The target was the bacterial putative septation protein SpoVG.

Target sequence: MTITDVRVRKITKEGKMKAVVSITLDEEFVVHDIKVIEGEKGLFIAMPSRRASDGEYRDIAHPINTGTRGRIQQMILDAYEKAVMQETEDMEEIEDVEETANREEAE

Starting nanobody, numbered sequentially along the chain: QLQLVESGGGLVQAGGSMRLSCAASRNVRLLLMGWHRQAPGKQRELVAKIILKRTKYADSVKGRFTISRDNTKNTVYLQMNSLKVEDTAVYYCAARDPGAKEYYWGQGTQVTVSS

Computed backbone of the complex, before any changes:
């Protein structure tokens, strides 16, 4: 099983959830809604989950061994670093378009 | 609130080396940290930036400057080697939360490279 793409869908500035990510497996299958979470020892990933009928949360998709989980996590965190770098460059390019002016006109 | 204090600037001869430091008032391990500079009569420009383990440099300083950080001291460094007169500027430390629009800026430190 090979991770063939990692996409950072959203970067959030507040709270412990820092990003939402999708991964593509073998160019054929996508797992959405993986989250990058700030913990006490740094960043880690949380797999997509749902609440089961017994009230417990269960992962919808997850790695089944620690080696695979570690590799997926490192690839996602690398993609997060790239996305933050790219976001900064994009923001520098749009500084001359002030959001304040747009908000005032929308009133 | 985040305060950034630069130090280590001064006068150096061309070809020399200098190390700048940026002390942060709190933990910055998850922030985008960087160095910018402003020469007289010019706009402020990016020199180097770092997030986690990833770095990026302006083309004019690649191979000569190295950004690094020590998260235990909340400090970011800029090692400047093979300095040129063109590197003369006020150097500013900058920080930004990922996903945020605004930067935190330090007060700047003067670097003067004499021929």
């Amino acid at each position: 099983m090979t991770i063939t793409d990692v996409r950072v869908r959203k970067i959030t500035k507040e709270g412990k959830m820092k990003a939402v990510v999708s991964i593509t497996l073998d160019e054929e299958f996508v797992v959405h809604d993986i989250k990058v979470i700030e913990g006490e020892k740094g960043l880690f990933i949380a797999m997509p989950s749902r609440r089961a009928s017994d009230g417990e949360y269960r992962d919808i998709a997850h790695p089944i061994n620690t080696g695979t989980r570690g590799r997926i996590q490192q690839m996602i965190l690398d993609a997060y670093e790239k996305a933050v770098m790219q976001e900064t460059e994009d923001m520098e390019e749009i500084e001359d378009v002030e959001e304040t002016a747009n908000r005032e006109e929308a009133e | 609130q985040l305060q950034l204090v630069e130090s280590g600037g001064g006068l150096v001869q061309a070809g020399g080396s200098m190390r700048l430091s940026c002390a942060a008032s709190r933990n910055v391990r998850l922030l985008l940290m960087g160095w910018h500079r402003q020469a007289p009569g010019k706009q402020r420009e990016l020199v180097a930036k770092i997030i986690l383990k990833r770095t990026k440099y302006a083309d004019s300083v690649k191979g000569r400057f190295t950004i690094s950080r020590d998260n235990t001291k909340n400090t970011v460094y800029l090692q400047m080697n093979s300095l040129k007169v063109e590197d003369t500027a006020v150097y500013y430390c900058a920080a930004r939360d990922p996903g945020a629009k605004e930067y935190y800026w330090g007060q700047g430190t003067q670097v003067t490279v004499s021929s």

All structures and binding outcomes here were predicted by computer, and none was measured in an experiment.

## Variant 1: Ile50 and Gly99

The binder received threonine in place of both Ile50 and Gly99. Ile50 had only grazed the target's Met85, while the backbone of Gly99 had hydrogen-bonded to the target's Glu87.

The result was a large predicted loss, and the starting design remained the baseline. No reliable binding arrangement emerged. Threonine may have strained a loop that depended on glycine's flexibility, although either change could have been responsible.

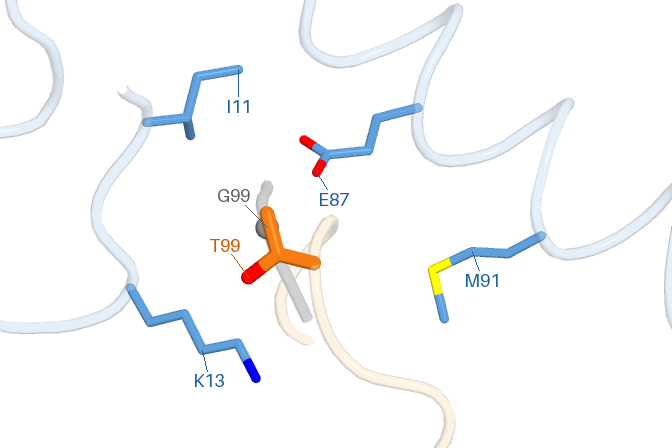
Threonine (orange) in place of the binder's Gly99 (gray), with target residues Ile11, Lys13, Glu87 and Met91 in blue. These views use one predicted model apiece and draw its polar contacts as dashes; only those that persist from model to model count as bonds in the text.

## Variant 2: Leu30 and Lys56

Asparagine went in place of Leu30 in the binder's CDR1 loop, and arginine in place of Lys56 in CDR2. Leu30 had rested against the target's Glu38 and Leu43, while Lys56 had touched the target's Met85 and formed a salt bridge with its Glu89.

This variant was predicted to bind more weakly and was dropped. Its contacts were uncertain. Since arginine preserved the positive charge, the likelier cause was polar asparagine replacing a hydrophobic contact, though neither change was tested alone.

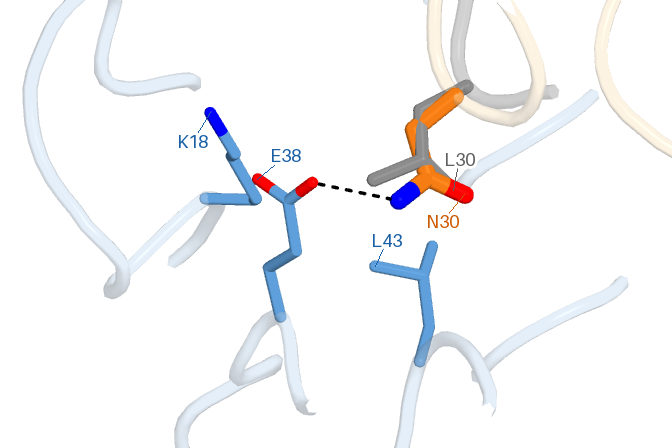
Asparagine in place of Leu30, with the target's Lys18, Glu38 and Leu43.

## Variant 3: Arg54

The single change was serine in place of Arg54 in CDR2. The arginine had formed salt bridges with the target's Asp78 and Glu81, and had lain against its Met85 and positively charged Lys82.

Predicted binding was about the same, so the baseline stood. Ser54 touched the target's Glu81 and hydrogen-bonded to it. That bond, together with relief from charge repulsion, may have offset the lost salt bridges.

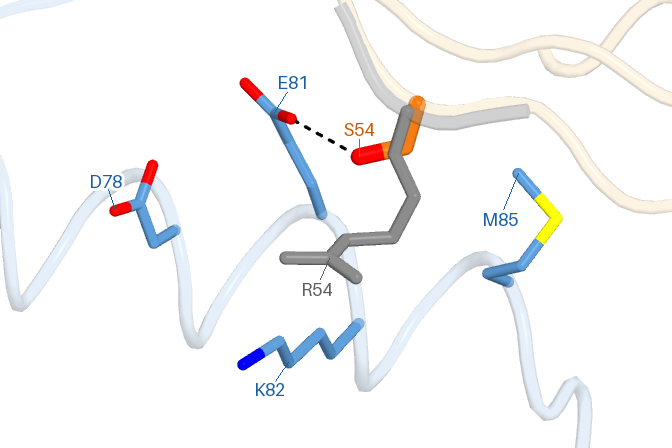
Serine in place of Arg54, with the target's Asp78, Glu81, Lys82 and Met85.

## Variant 4: Arg54 and Lys56

Here the binder had lysine in place of Arg54 and aspartate in place of Lys56. Arg54 had paired with the target's Asp78 and Glu81, and Lys56 with the target's Glu89.

The variant came out far behind in the prediction and could not be placed reliably on the target. Aspartate may have turned an attraction into a repulsion, and lysine may have matched arginine's hydrogen bonds poorly, but their effects could not be separated.

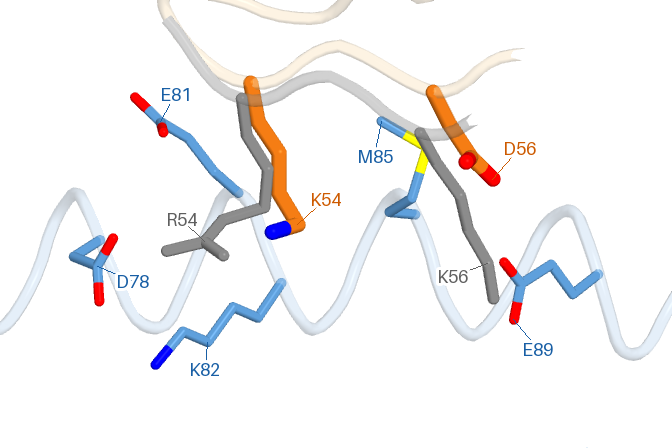
Lysine in place of Arg54 and aspartate in place of Lys56, with the target's Asp78, Glu81, Lys82, Met85 and Glu89.

## Variant 5: Arg54 and Arg96

Serine in place of Arg54, the partner of the target's Asp78 and Glu81, was combined with lysine in place of Arg96 in CDR3. Arg96 had formed a salt bridge with the target's Glu87, hydrogen-bonded to its Thr88 and touched its Met91.

The prediction was level with the baseline, and neither change was kept. Ser54 again bonded to the target's Glu81, while Lys96 retained only the salt bridge. Positive charge therefore seemed to matter more at position 96 than arginine's additional contacts.

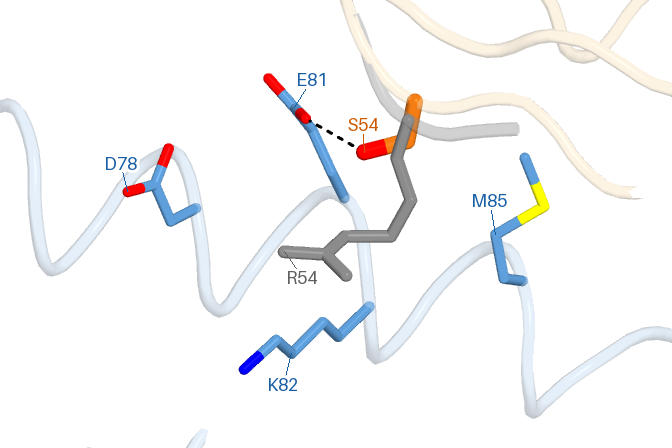
Serine in place of Arg54, beside the target's Asp78, Glu81, Lys82 and Met85.

## Variant 6: Arg96 and Gly99

CDR3 received aspartate in place of Arg96 and asparagine in place of Gly99. Both original residues had engaged the target's Glu87, through side chain and backbone respectively.

A large predicted loss followed, with no trustworthy picture of the contacts. Aspartate would be expected to repel that glutamate, and losing glycine may also have distorted the loop.

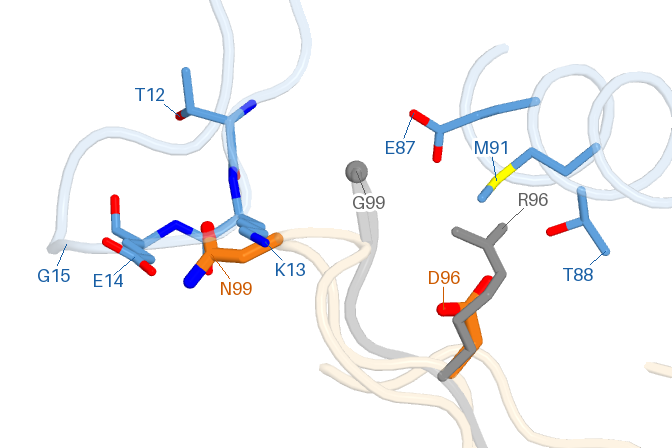
Asparagine in place of Gly99 and aspartate in place of Arg96, overlaid on the earlier design's pose, with target residues including Lys13, Glu87, Thr88 and Met91.

## Variant 7: Ala100 and Tyr103

This variant carried aspartate in place of Ala100 and asparagine in place of Tyr103, both in CDR3. Ala100 had contacted Lys13 in a target loop, and Tyr103 had brushed the target's Thr88 and Glu92.

Predicted binding hardly moved, leaving the baseline in place. Asp100 kept the contact with the target's Lys13 and added a salt bridge, while Asn103 had no lasting partner. The new charge pair may have gained too little to outweigh the cost of shedding water.

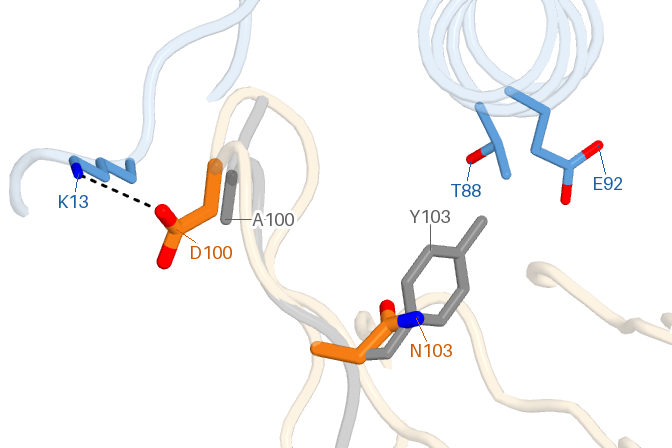
Aspartate in place of Ala100 and asparagine in place of Tyr103, with the target's Lys13, Thr88 and Glu92.

## Variant 8: Glu102

Aspartate went in place of Glu102, a CDR3 residue without a persistent target contact.

The variant roughly tied with the baseline in the prediction and was set aside. Asp102 also found no partner, so shortening this acidic side chain probably left the interface undisturbed.

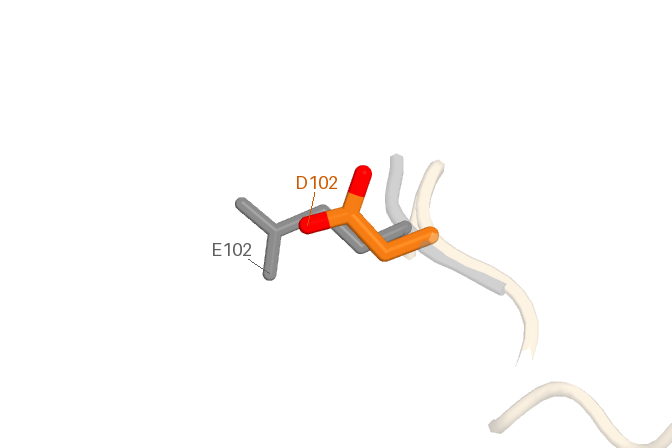
Aspartate in place of Glu102, with no target residue near enough to draw.

## Variant 9: Ile51

The change was phenylalanine in place of Ile51 in CDR2. The isoleucine had sat against Glu81, Val84 and Met85 on a target helix.

This brought a large predicted gain, and the variant became the baseline. Phe51 kept those contacts and also reached the target's Tyr80, which the binder's Leu52 ceased to touch. The larger, flat ring probably covered the helix's hydrophobic face more completely than isoleucine had.

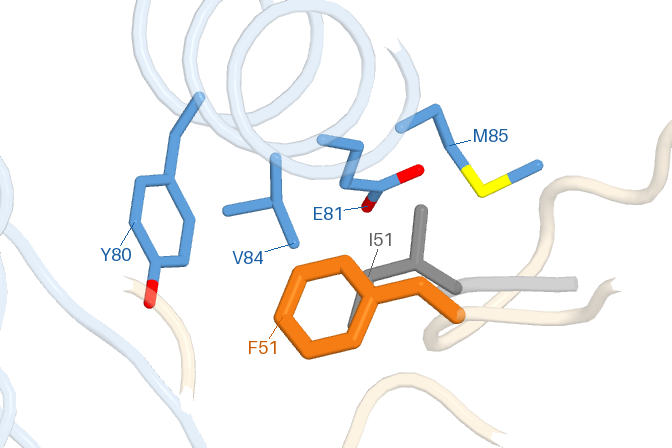
Phenylalanine in place of Ile51, with the target's Tyr80, Glu81, Val84 and Met85.

## Variant 10: Phe51

Valine was put in place of Phe51, whose ring had spanned the target's Tyr80, Glu81, Val84 and Met85.

The binder was predicted to bind far more weakly, so phenylalanine stayed. No dependable complex was obtained, but valine was probably too short to cover this surface. Being hydrophobic was apparently not enough.

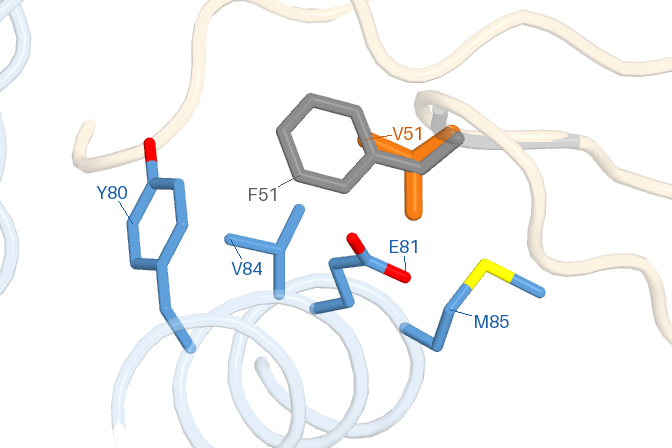
Valine in place of Phe51, overlaid on the earlier design's pose, with the target's Tyr80, Glu81, Val84 and Met85.

## Variant 11: Arg54 and Glu102

The binder took serine in place of Arg54 and aspartate in place of Glu102. In this baseline, Arg54 had formed a salt bridge with the target's Glu81 and lain against its Lys82 and Met85. Glu102 had lacked a regular partner.

The pair came out ahead in the prediction, and both changes entered the baseline. Ser54 touched the target's Glu81 and Met85, hydrogen-bonding to Glu81 through both side chain and backbone. The binder's Lys53 gained a backbone hydrogen bond to the same glutamate, while Asp102 remained unengaged.

Each change had been neutral before Phe51 arrived. Perhaps arginine, no longer paired with the target's Asp78, now offered less than a small residue that let the loop settle around Glu81. The contacts pointed to serine, but it was not tested alone in this background.

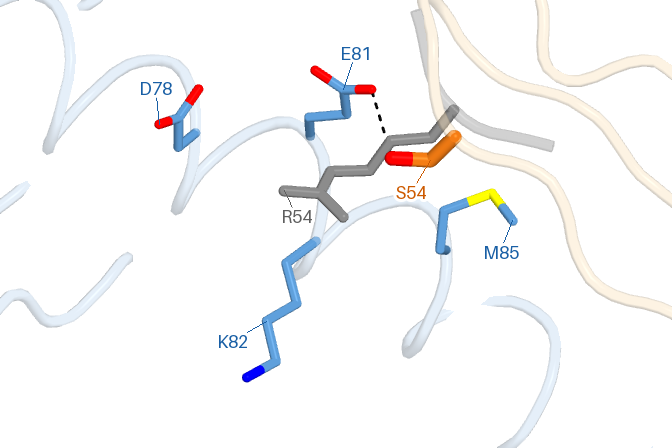
Serine in place of Arg54, shown with the target's Asp78, Glu81, Lys82 and Met85.

## Variant 12: Leu31

Methionine went in place of Leu31, a CDR1 residue that had not consistently reached the target.

There was no appreciable predicted difference, and leucine stayed. Met31 did not engage the target either, which probably explained why the swap mattered so little.

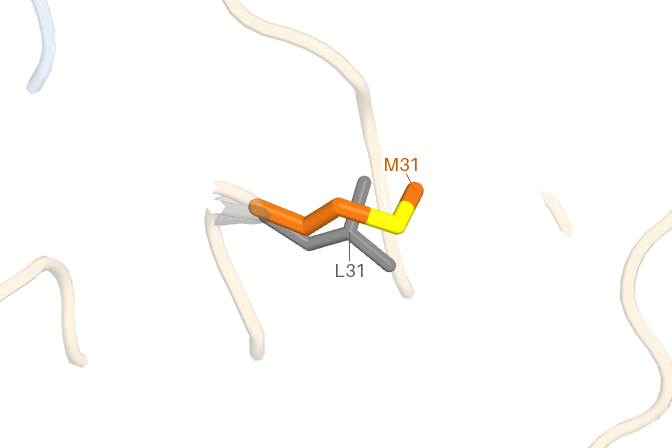
Methionine in place of Leu31, with no target residue close enough to show.

## Variant 13: Met33 and Tyr103

The binder's changes were valine in place of Met33 in CDR1 and alanine in place of Tyr103. Met33 had made no stable target contact, and Tyr103 had skimmed the target's Thr88.

Predicted binding held steady, and the baseline was retained. Neither new residue kept in contact with the target, suggesting that both larger side chains were dispensable at the interface.

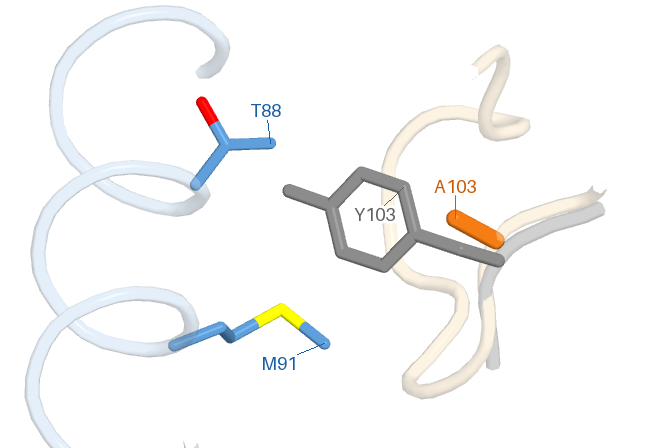
Alanine in place of Tyr103, with the target's Thr88 and Met91.

## Variant 14: Arg96 and Tyr103

CDR3 carried lysine in place of Arg96 and serine in place of Tyr103. Arg96 had leaned on the target's Glu87 in a salt bridge, while Tyr103 had lightly touched the target's Thr88.

The variant came out about even in the prediction and was not adopted. Lys96 preserved the salt bridge, which apparently sufficed, and Ser103 made no lasting contact.

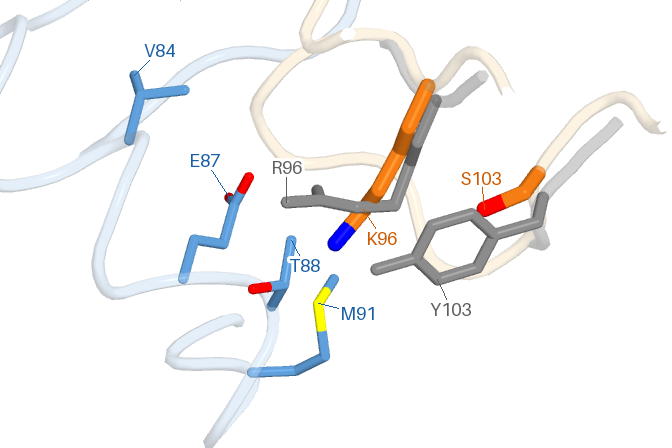
Lysine in place of Arg96 and serine in place of Tyr103, with the target's Val84, Glu87, Thr88 and Met91.

## Variant 15: Lys56 and Lys101

The binder received aspartate in place of Lys56 and arginine in place of Lys101. By now Lys56 only grazed the target's Met85 and Glu89, and Lys101 had no steady partner.

Predicted binding was essentially unchanged, and the baseline stood. Asp56 brushed the target's Met85, and Arg101 the target's Glu92. The same aspartate had been part of a large predicted loss in variant 4. It may have been tolerated here because Lys56 no longer had a salt bridge to lose, or the earlier loss may have come from Lys54.

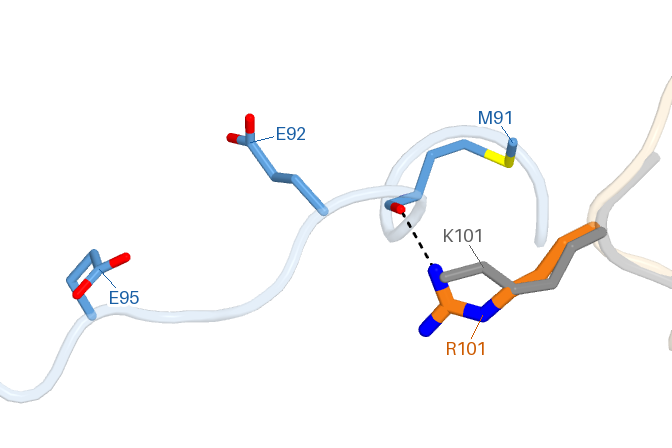
Arginine in place of Lys101, with the target's Met91, Glu92 and Glu95.

## Variant 16: Phe51 and Pro98

Tyrosine went in place of Phe51, and glutamate in place of Pro98 in CDR3. Phe51 had covered the target's Tyr80, Glu81, Val84 and Met85, with Pro98 also resting on that valine.

The prediction put this variant far behind, and it was discarded with its contacts unresolved. Both changes brought polar groups to a largely hydrophobic patch near the target's acidic residues, and removing proline may have loosened the loop. Either change could have caused the loss.

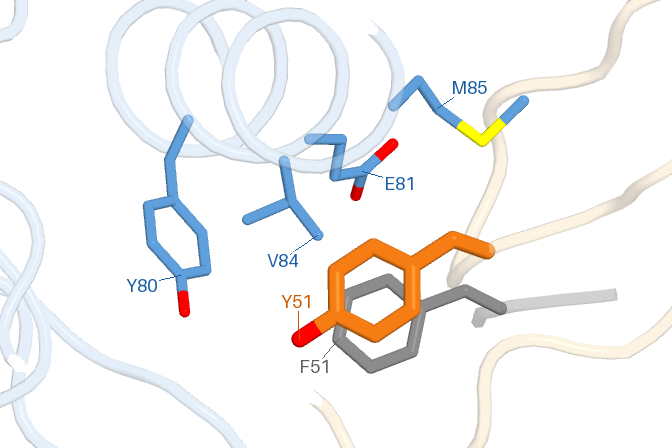
Tyrosine in place of Phe51, with the target's Tyr80, Glu81, Val84 and Met85.

## Variant 17: Arg96 and Lys101

CDR3 received lysine in place of Arg96, which had paired with the target's Glu87, and arginine in place of Lys101, which had lacked a stable contact.

Neither a gain nor a loss was predicted, and the baseline remained. Lys96 maintained the salt bridge, while Arg101 just reached the target's Met91. Conserving the charges probably conserved what mattered.

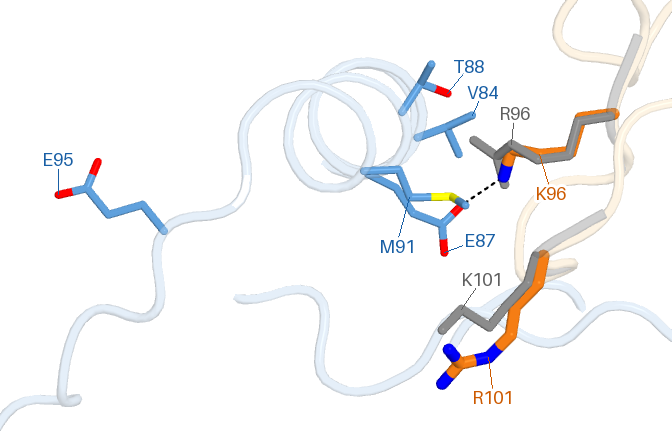
Lysine in place of Arg96 and arginine in place of Lys101, with the target's Val84, Glu87, Thr88, Met91 and Glu95.

## What the predictions favored

The best design was variant 11, carrying phenylalanine in place of Ile51, serine in place of Arg54 and aspartate in place of Glu102. It was predicted to bind far more tightly than the starting nanobody, with moderate confidence in the modelled interface.

Final sequence: QLQLVESGGGLVQAGGSMRLSCAASRNVRLLLMGWHRQAPGKQRELVAKIFLKSTKYADSVKGRFTISRDNTKNTVYLQMNSLKVEDTAVYYCAARDPGAKDYYWGQGTQVTVSS

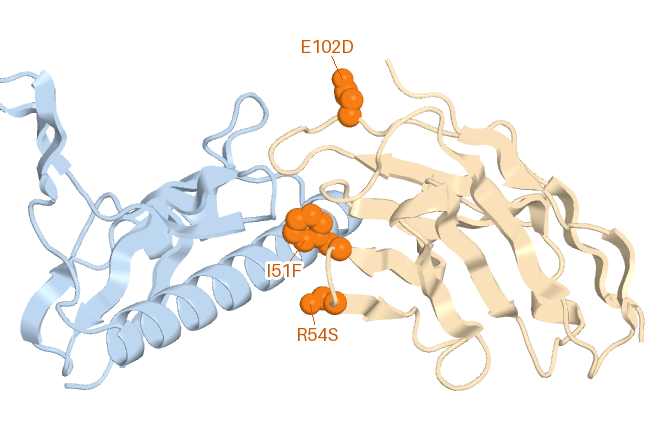
The whole final complex, with the target pale blue, the binder pale orange and the side chains that differ from the start as orange spheres.

Above all, the predictions favored a large, nonpolar ring at binder position 51, lying across the target's Tyr80, Glu81, Val84 and Met85. With phenylalanine there, they appeared to favor a small hydrogen-bonding residue at position 54, facing the target's Glu81. Position 96 suited a positive charge, either arginine or lysine, opposite the target's Glu87. Supporting contacts joined the binder's Leu30 to the target's Glu38 and Leu43, its Lys49 to Met85, its Pro98 to Val84 and its Gly99 backbone to Glu87.

The clearest thing to avoid was a small side chain at binder position 51. Tyrosine there, lysine at 54, an acid at 96 or 98, a polar residue at 30 and replacement of Gly99 all accompanied predicted losses, though only alongside other changes. Lys56 seemed best left alone while it held a salt bridge. The changes tried at binder positions 31, 33 and 100 to 103 showed no clear effect of their own, so the predictions favored a close fit to the target's helix over extra contacts at the edges.